Editing a minibinder against a short-chain dehydrogenase

The target is a short-chain dehydrogenase from Gammaproteobacteria.

Target sequence: MKHNKLKPELPKRALVTGASTGIGLAVAQGLHKSGYTVDGIARGKPAQVSDWLTMHQIDLSKINTLPDKLRALSLDHSVLVLNAGYGRFGGLEQFSYSQIQHLLDTNLTSNVFLIKHFLPHLKRAGGGDVVIIGSESALQGGPAGAVYCASKFALRGLAQSLRADCAGNNIRVMLINPGPVATEFFAETSFEPKSGEVYSLTAEQVAESVLHAIQQPRNVVIEEINLQPMHRSFQKK

Starting binder, the first template: GRVELRYDPADAAKFTDEFLEAQAEADDITVDRADDGSVTFTLPAEEADEFIFLVWLQHGAGAPRRRPAN

Backbone model:
Amino acid sequence: MKHNKLKPELPKRALVTGASTGIGLAVAQGLHKSGYTVDGIARGKPAQVSDWLTMHQIDLSKINTLPDKLRALSLDHSVLVLNAGYGRFGGLEQFSYSQIQHLLDTNLTSNVFLIKHFLPHLKRAGGGDVVIIGSESALQGGPAGAVYCASKFALRGLAQSLRADCAGNNIRVMLINPGPVATEFFAETSFEPKSGEVYSLTAEQVAESVLHAIQQPRNVVIEEINLQPMHRSFQKK
Amino acid sequence: GRVELRYDPADAAKFTDEFLEAQAEADDITVDRADDGSVTFTLPAEEADEFIFLVWLQHGAGAPRRRPAN
Repeated sequence: MKHNKLKPELPKRALVTGASTGIGLAVAQGLHKSGYTVDGIARGKPAQVSDWLTMHQIDLSKINTLPDKLRALSLDHSVLVLNAGYGRFGGLEQFSYSQIQHLLDTNLTSNVFLIKHFLPHLKRAGGGDVVIIGSESALQGGPAGAVYCASKFALRGLAQSLRADCAGNNIRVMLINPGPVATEFFAETSFEPKSGEVYSLTAEQVAESVLHAIQQPRNVVIEEINLQPMHRSFQKK
Repeated sequence: GRVELRYDPADAAKFTDEFLEAQAEADDITVDRADDGSVTFTLPAEEADEFIFLVWLQHGAGAPRRRPAN
């Protein structure tokens, strides 16, 4: 009789970046409701302290010190949700070299470093899930978006390549590409999605898709999810 | 300062009335719809790049012609 060949049960511990607000917080909350112990990474102190969410104050843009900061984290996570990032727009020649580096380091390099750090441990543990929060900007480039779109396209390529490398280790790699989400992402922008539920996603709706992807049987990977609000419009804040 | 962002008629045809009205409601944005079907937005210069990206992202309109405004 042929029976289940799955590895021993994976620990219910997750790491979520950008976890203090928005999509990251909503994902952390959903993971907690599903029985996960959650570690979060954010640059600043969280506005609220939770018994179920341990926050680590780490600046993901500081690539030279990031490996040392990661060594202080536990290594028993079975789920990584890589959500940290920001938007900055303008003609390429208008960016300073340091602005280019900072955006690429935050949106791309930090995620590569995090995956590099945890991947050997996921393999030794018998599997796990890596969820990358991308953007609709991973799919098309446009005016004023060169560095931002490049960073998001790169996450899509990273996900595809890692998925191919890691399938034999019971590691799933998933990319979630939301359109506009009503979150603190727009706190520093001049414009935001138009008011009304049809013009933006909620952070909770994105989190529901992440949890759906994680909750699939271990033999199934949802490779990529593209989410959009039903309508598009934006307004000056 | 301020800038004018002019969208050619083919791109401007992608704008909904709801979108145009939303921009016109802002105190510091002017929306001018020309007889040829082009649309010009006048807004603070420091906001132009974000606006251009969002217009493309949400409506598919390409890069506008940019001019300083007085």

All structures and binding changes here are computed predictions rather than laboratory measurements.

What happens with A22V and F53D? The binder's A22 grazes target F234 and Q235, while its F53 sits among target F89, A144, G145, Y148 and C149. The variant ranks far worse, with no reliable pose, so the template stays. Placing a charge in that largely nonpolar pocket is the likely cause, though A22V may contribute.

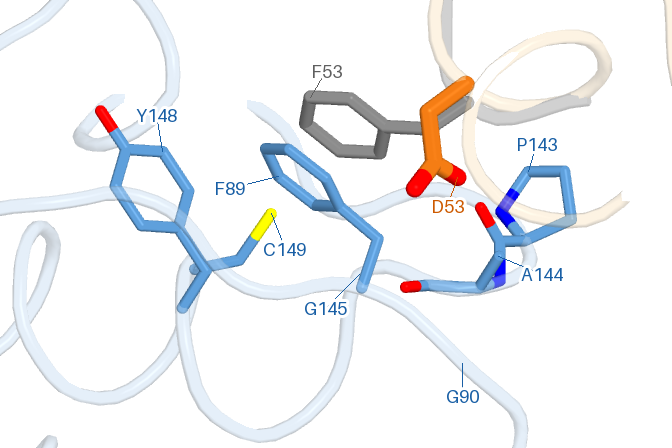
F53D laid onto the template's pose near target F89, Y148 and C149, with the old side chain gray, the new one orange and target residues blue. In every panel, a dashed line is a polar contact in that particular model; the text follows the consensus of the predictions, so the two can differ.

How does Q58F fare? Binder Q58 rests against target R232 and F234 and hydrogen-bonds to the backbone of S233. The edit is a predicted gain and becomes the template. The ring gives up that bond but also reaches target P180 and P193, suggesting that nonpolar contact is worth more here.

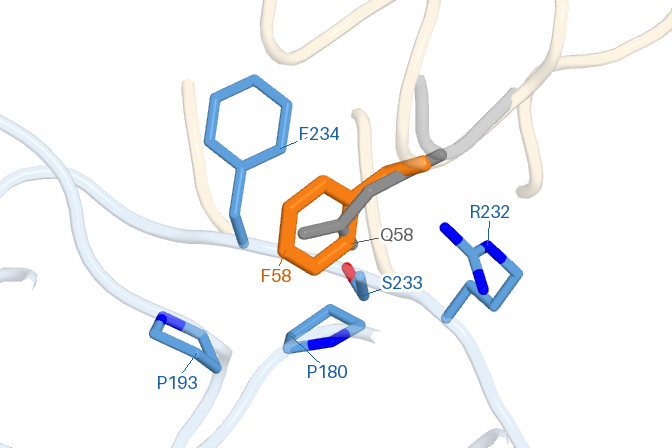
Q58F beside target P180, P193, R232, S233 and F234.

What does F58A do to that ring's site, formed by target P180, P193 and R232 through F234? Predicted binding is about the same, and the template keeps F58. Alanine touches only R232 and F234, so the extra reach seems dispensable. Removing the polar glutamine may have mattered more than adding bulk.

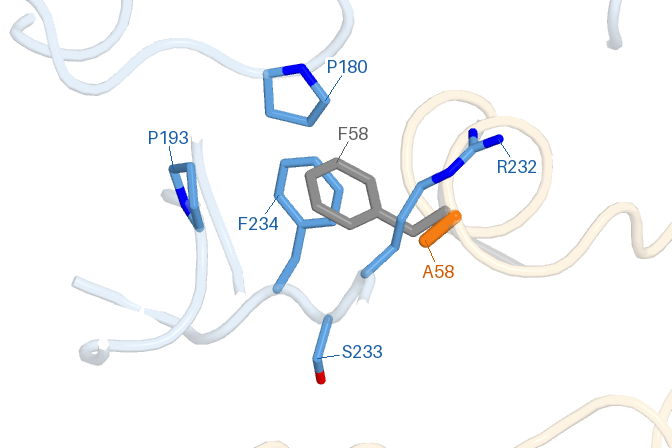
F58A with target P180, P193, R232, S233 and F234.

What about F53L, where the binder's ring lies between target F89, A144, G145, Y148 and C149? The modelled interaction gets weaker, and F53 stays. Leucine reaches only F89. Being nonpolar is apparently not enough, as this pocket seems to need a larger, flatter side chain.

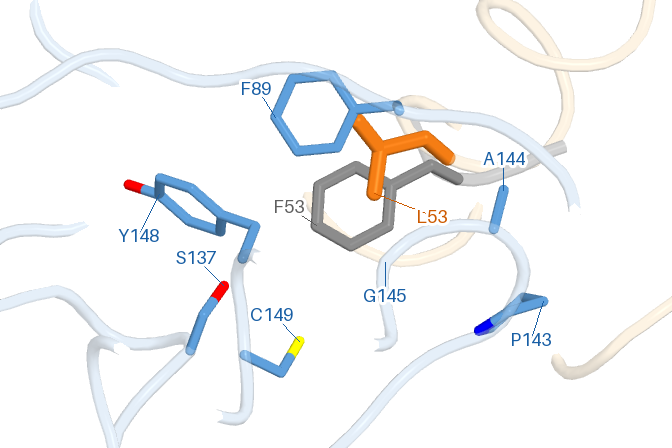
F53L among target F89, A144, G145, Y148 and C149.

How do E50I and F58M work together? Binder E50 lies along target T189, S190 and F191, hydrogen-bonding to the backbone of S190 and F191, while F58 covers the patch by target P180. This is a better predicted binder, and both edits enter the template. I50 trades the hydrogen bonds for a place among target F89, F185, T189 and F191. M58 loses P193 but meets F186. Both plausibly suit these aromatic surroundings, though neither can be credited alone.

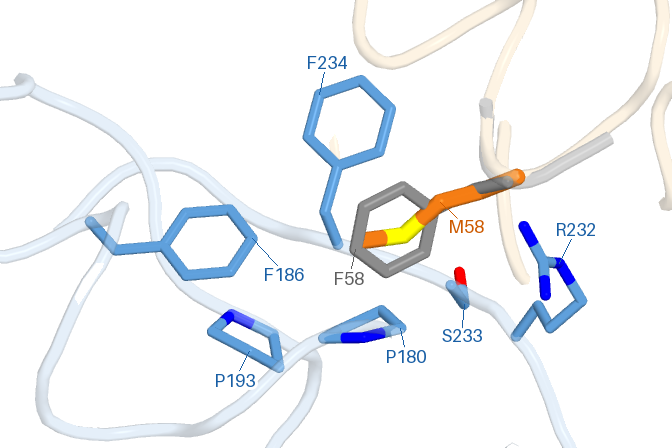
F58M near target P180, F186, P193 and F234.

What follows from D49N and M58E? Binder D49 touches target F89 and G90, and M58 touches target P180, F186 and R232 through F234. The pair ranks worse and is dropped. N49 adds a hydrogen bond to the F89 backbone, and E58 bonds to S233 and the F234 backbone but leaves P180 and F186. The new bonds may not repay the cost of taking a charged group out of water.

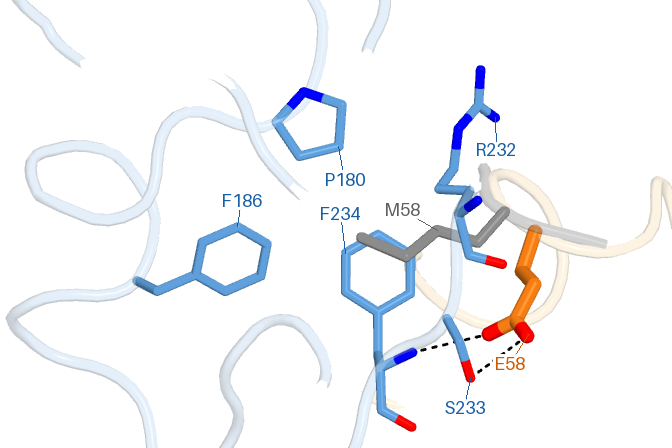
M58E near target P180, F186, S233 and F234.

Next, what of I29V and A63Y, both in binder loops? I29 leans on target K236, and A63 just brushes target P143. The result is a predicted loss, leaving the template unchanged. Y63 meets P143 more fully, but V29 almost loses K236, and binder I52 slips off target A144. Those losses may outweigh what tyrosine adds.

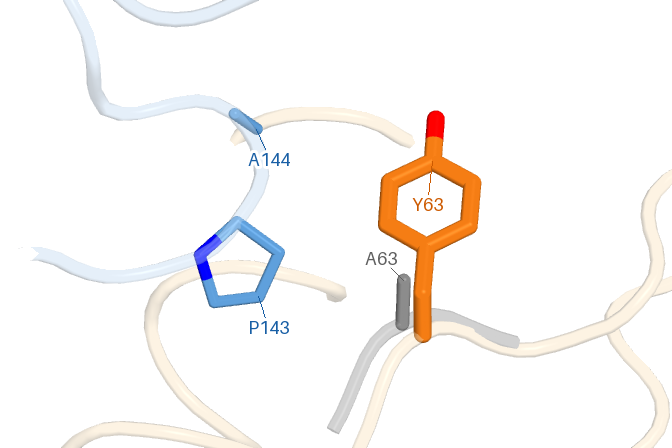
A63Y beside target P143 and A144.

Where do P44V and L54G lead? Binder P44 makes faint contact with target K236, while L54, in the third helix, nestles against target F186, F191 and F234. The variant is predicted to bind far worse, has no dependable pose and is discarded. Glycine removes the side chain from an aromatic cluster and tends to loosen helices. That could explain the result, although P44V is not tested separately.

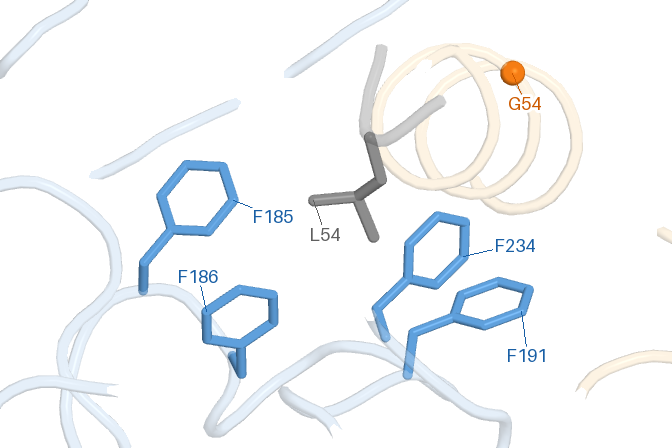
L54G laid onto the template's pose, with target F185, F186, F191 and F234.

How does the binder respond to L43M and M58Q? Its L43 only skims target F191, while M58 spans target P180, F186 and R232 through F234. It becomes a poorer predicted binder, so neither edit is kept. M43 has no consistent target contact. Q58 regains its bond to the S233 backbone but misses P180 and F186, again suggesting that polar groups suit this position less well.

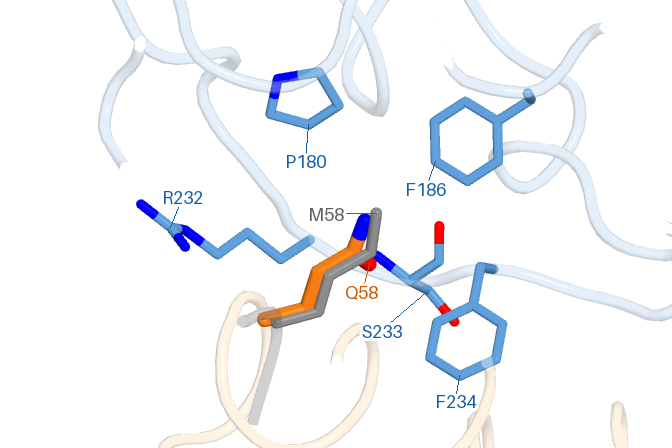
M58Q with target P180, F186, S233 and F234.

What comes of S38T and E47D? Binder S38 makes no lasting target contact, while E47 touches target F191, hydrogen-bonds to S190 and forms a salt bridge with K236. The ranking hardly moves, and the template stands. T38 stays off the target, and D47 keeps both the bond and the bridge, so a shorter acid appears adequate.

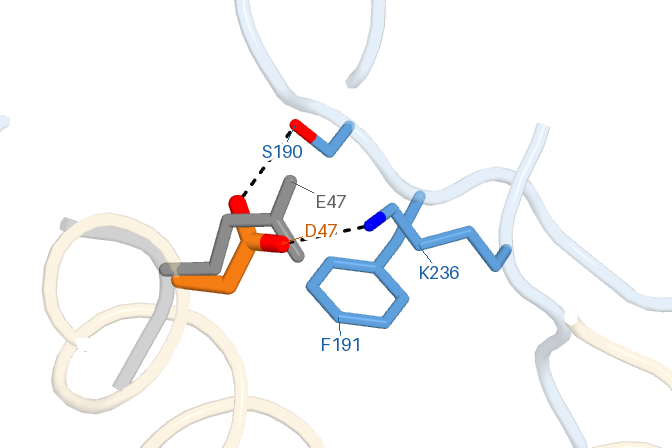
E47D beside target S190, F191 and K236.

And Q23A with D28N? Binder Q23 hydrogen-bonds to the backbone of target F234, and D28 forms a salt bridge with target K236. The modelled interaction gets much weaker, and the pair is set aside. A23 leaves the target, and N28 turns to target S190. Binder D27 picks up a bridge to K236, but E47 loses its own and I29 loses contact too. Disruption around F234 and K236 probably accounts for the drop, with each edit's share unknown.

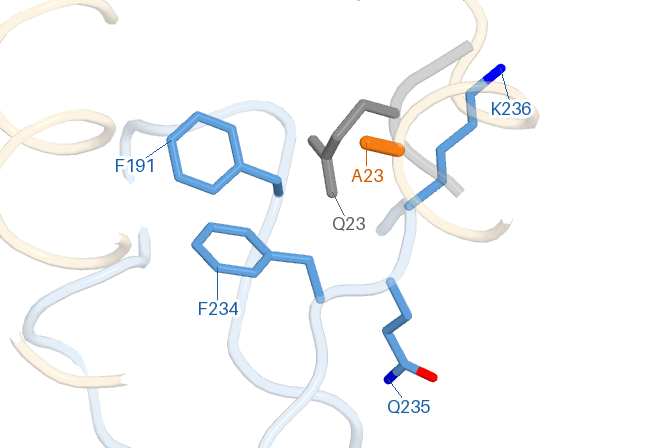
Q23A near target F191, F234, Q235 and K236.

What does A22N do at a binder position that now has no regular target contact? Predicted binding is essentially unchanged, and the template keeps alanine. N22 only brushes target K194, presumably too lightly to matter.

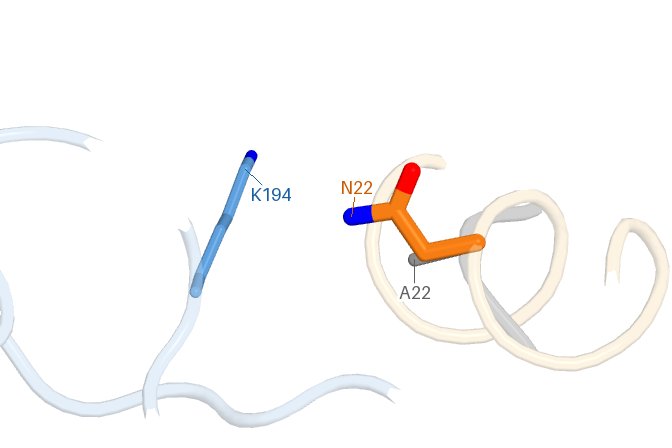
A22N near target K194.

How about E47N with D49N? Binder E47 contacts target S190 and F191 and pairs with K236, while D49 sits on target F89 and G90. This variant is predicted to bind worse and is not adopted. N47 keeps the S190 hydrogen bond but cannot form the salt bridge, and N49 again bonds to the F89 backbone. The lost charge pair is a plausible cause, but both variants carrying D49N lose ground, so that edit may contribute.

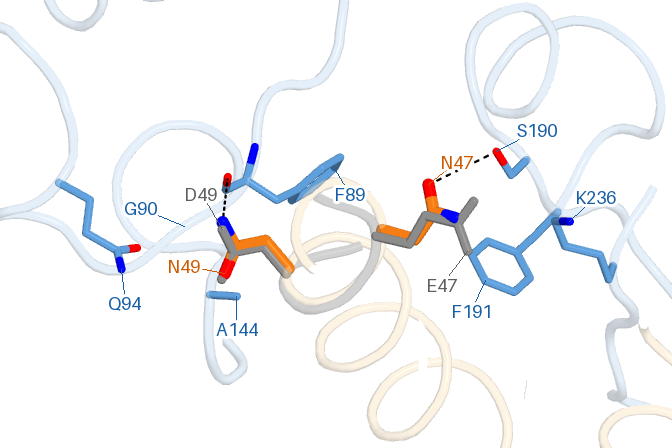
E47N and D49N with target F89, G90, S190, F191 and K236.

What is the effect of F19H and A26Q? Binder F19 rests on target F234, and A26 on target K236. Together the edits give a predicted loss, so the template holds. Both positions keep their partners, while binder I50 and F53 lose target F185. The contacts offer no clear explanation, though the more polar histidine may suit F234 less well.

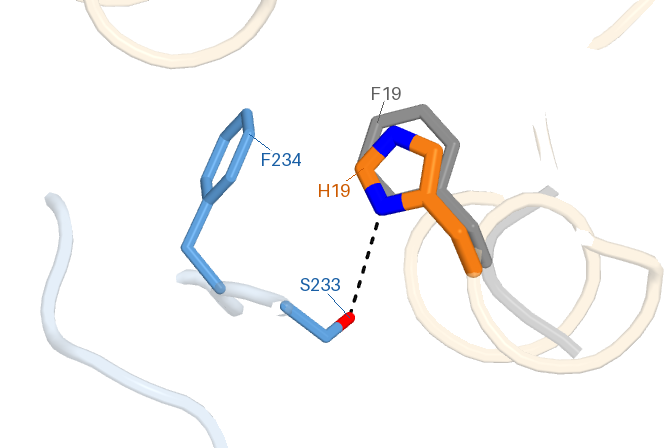
F19H beside target S233 and F234.

What do Q23M and V55A bring? Binder Q23 hydrogen-bonds to the backbone of target F234, and V55 touches the same residue. The modelled interaction gets stronger, and both edits join the template. M23 gives up the bond and lies against target F191, F234 and Q235, while A55 still touches F234. Binder I29 regains target F191, and H59 gains a hydrogen bond to target S233. Broader nonpolar contact at 23 may help, but the two edits are not separated.

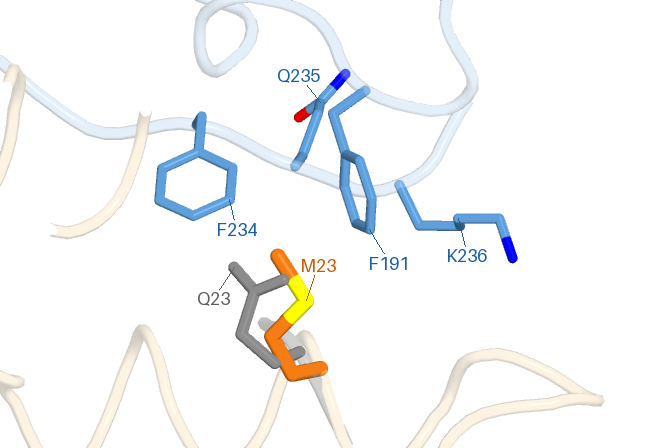
Q23M among target F191, F234, Q235 and K236.

That variant is the best overall. It carries Q23M, E50I, V55A and F58M, with position 58 having started as glutamine, and it ranks far better than the start, with a confidently predicted interface.

Final sequence: GRVELRYDPADAAKFTDEFLEAMAEADDITVDRADDGSVTFTLPAEEADIFIFLAWLMHGAGAPRRRPAN

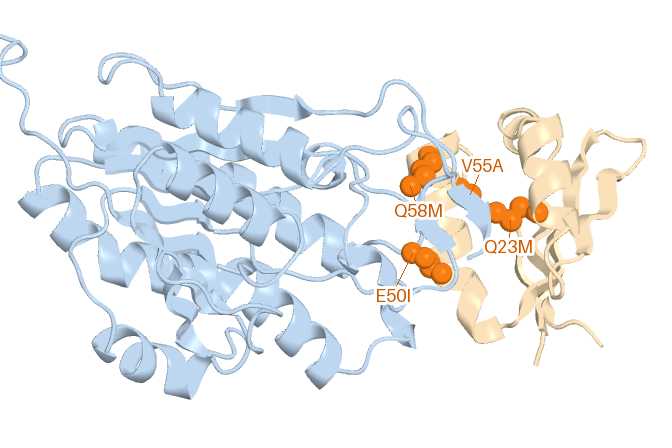
The whole final complex, with the target pale blue, the binder pale orange and side chains that differ from the start as orange spheres.

For this target, the predictions favor a largely nonpolar face on the binder's third helix. The clearest preference is for phenylalanine at binder position 53, filling the pocket by target F89, Y148 and C149. Position 58 does best with a nonpolar residue, which need not be large. Target F191 and F234 anchor another patch, covered by binder F19, M23, I29, I50, F51 and L54, with alanine sufficient at 55. The evidence there comes from paired edits, and F51 is untested. At the edge, acids at binder positions 28 and 47 pair with target K236, and either glutamate or aspartate serves at 47.

The predictions argue against shrinking or charging 53 and against polar residues at 58. Less directly, they discourage stripping the side chain from 23 or 54 and neutralizing the acids at 28, 47 and 49. They give no reason to trade nonpolar contact for an extra hydrogen bond.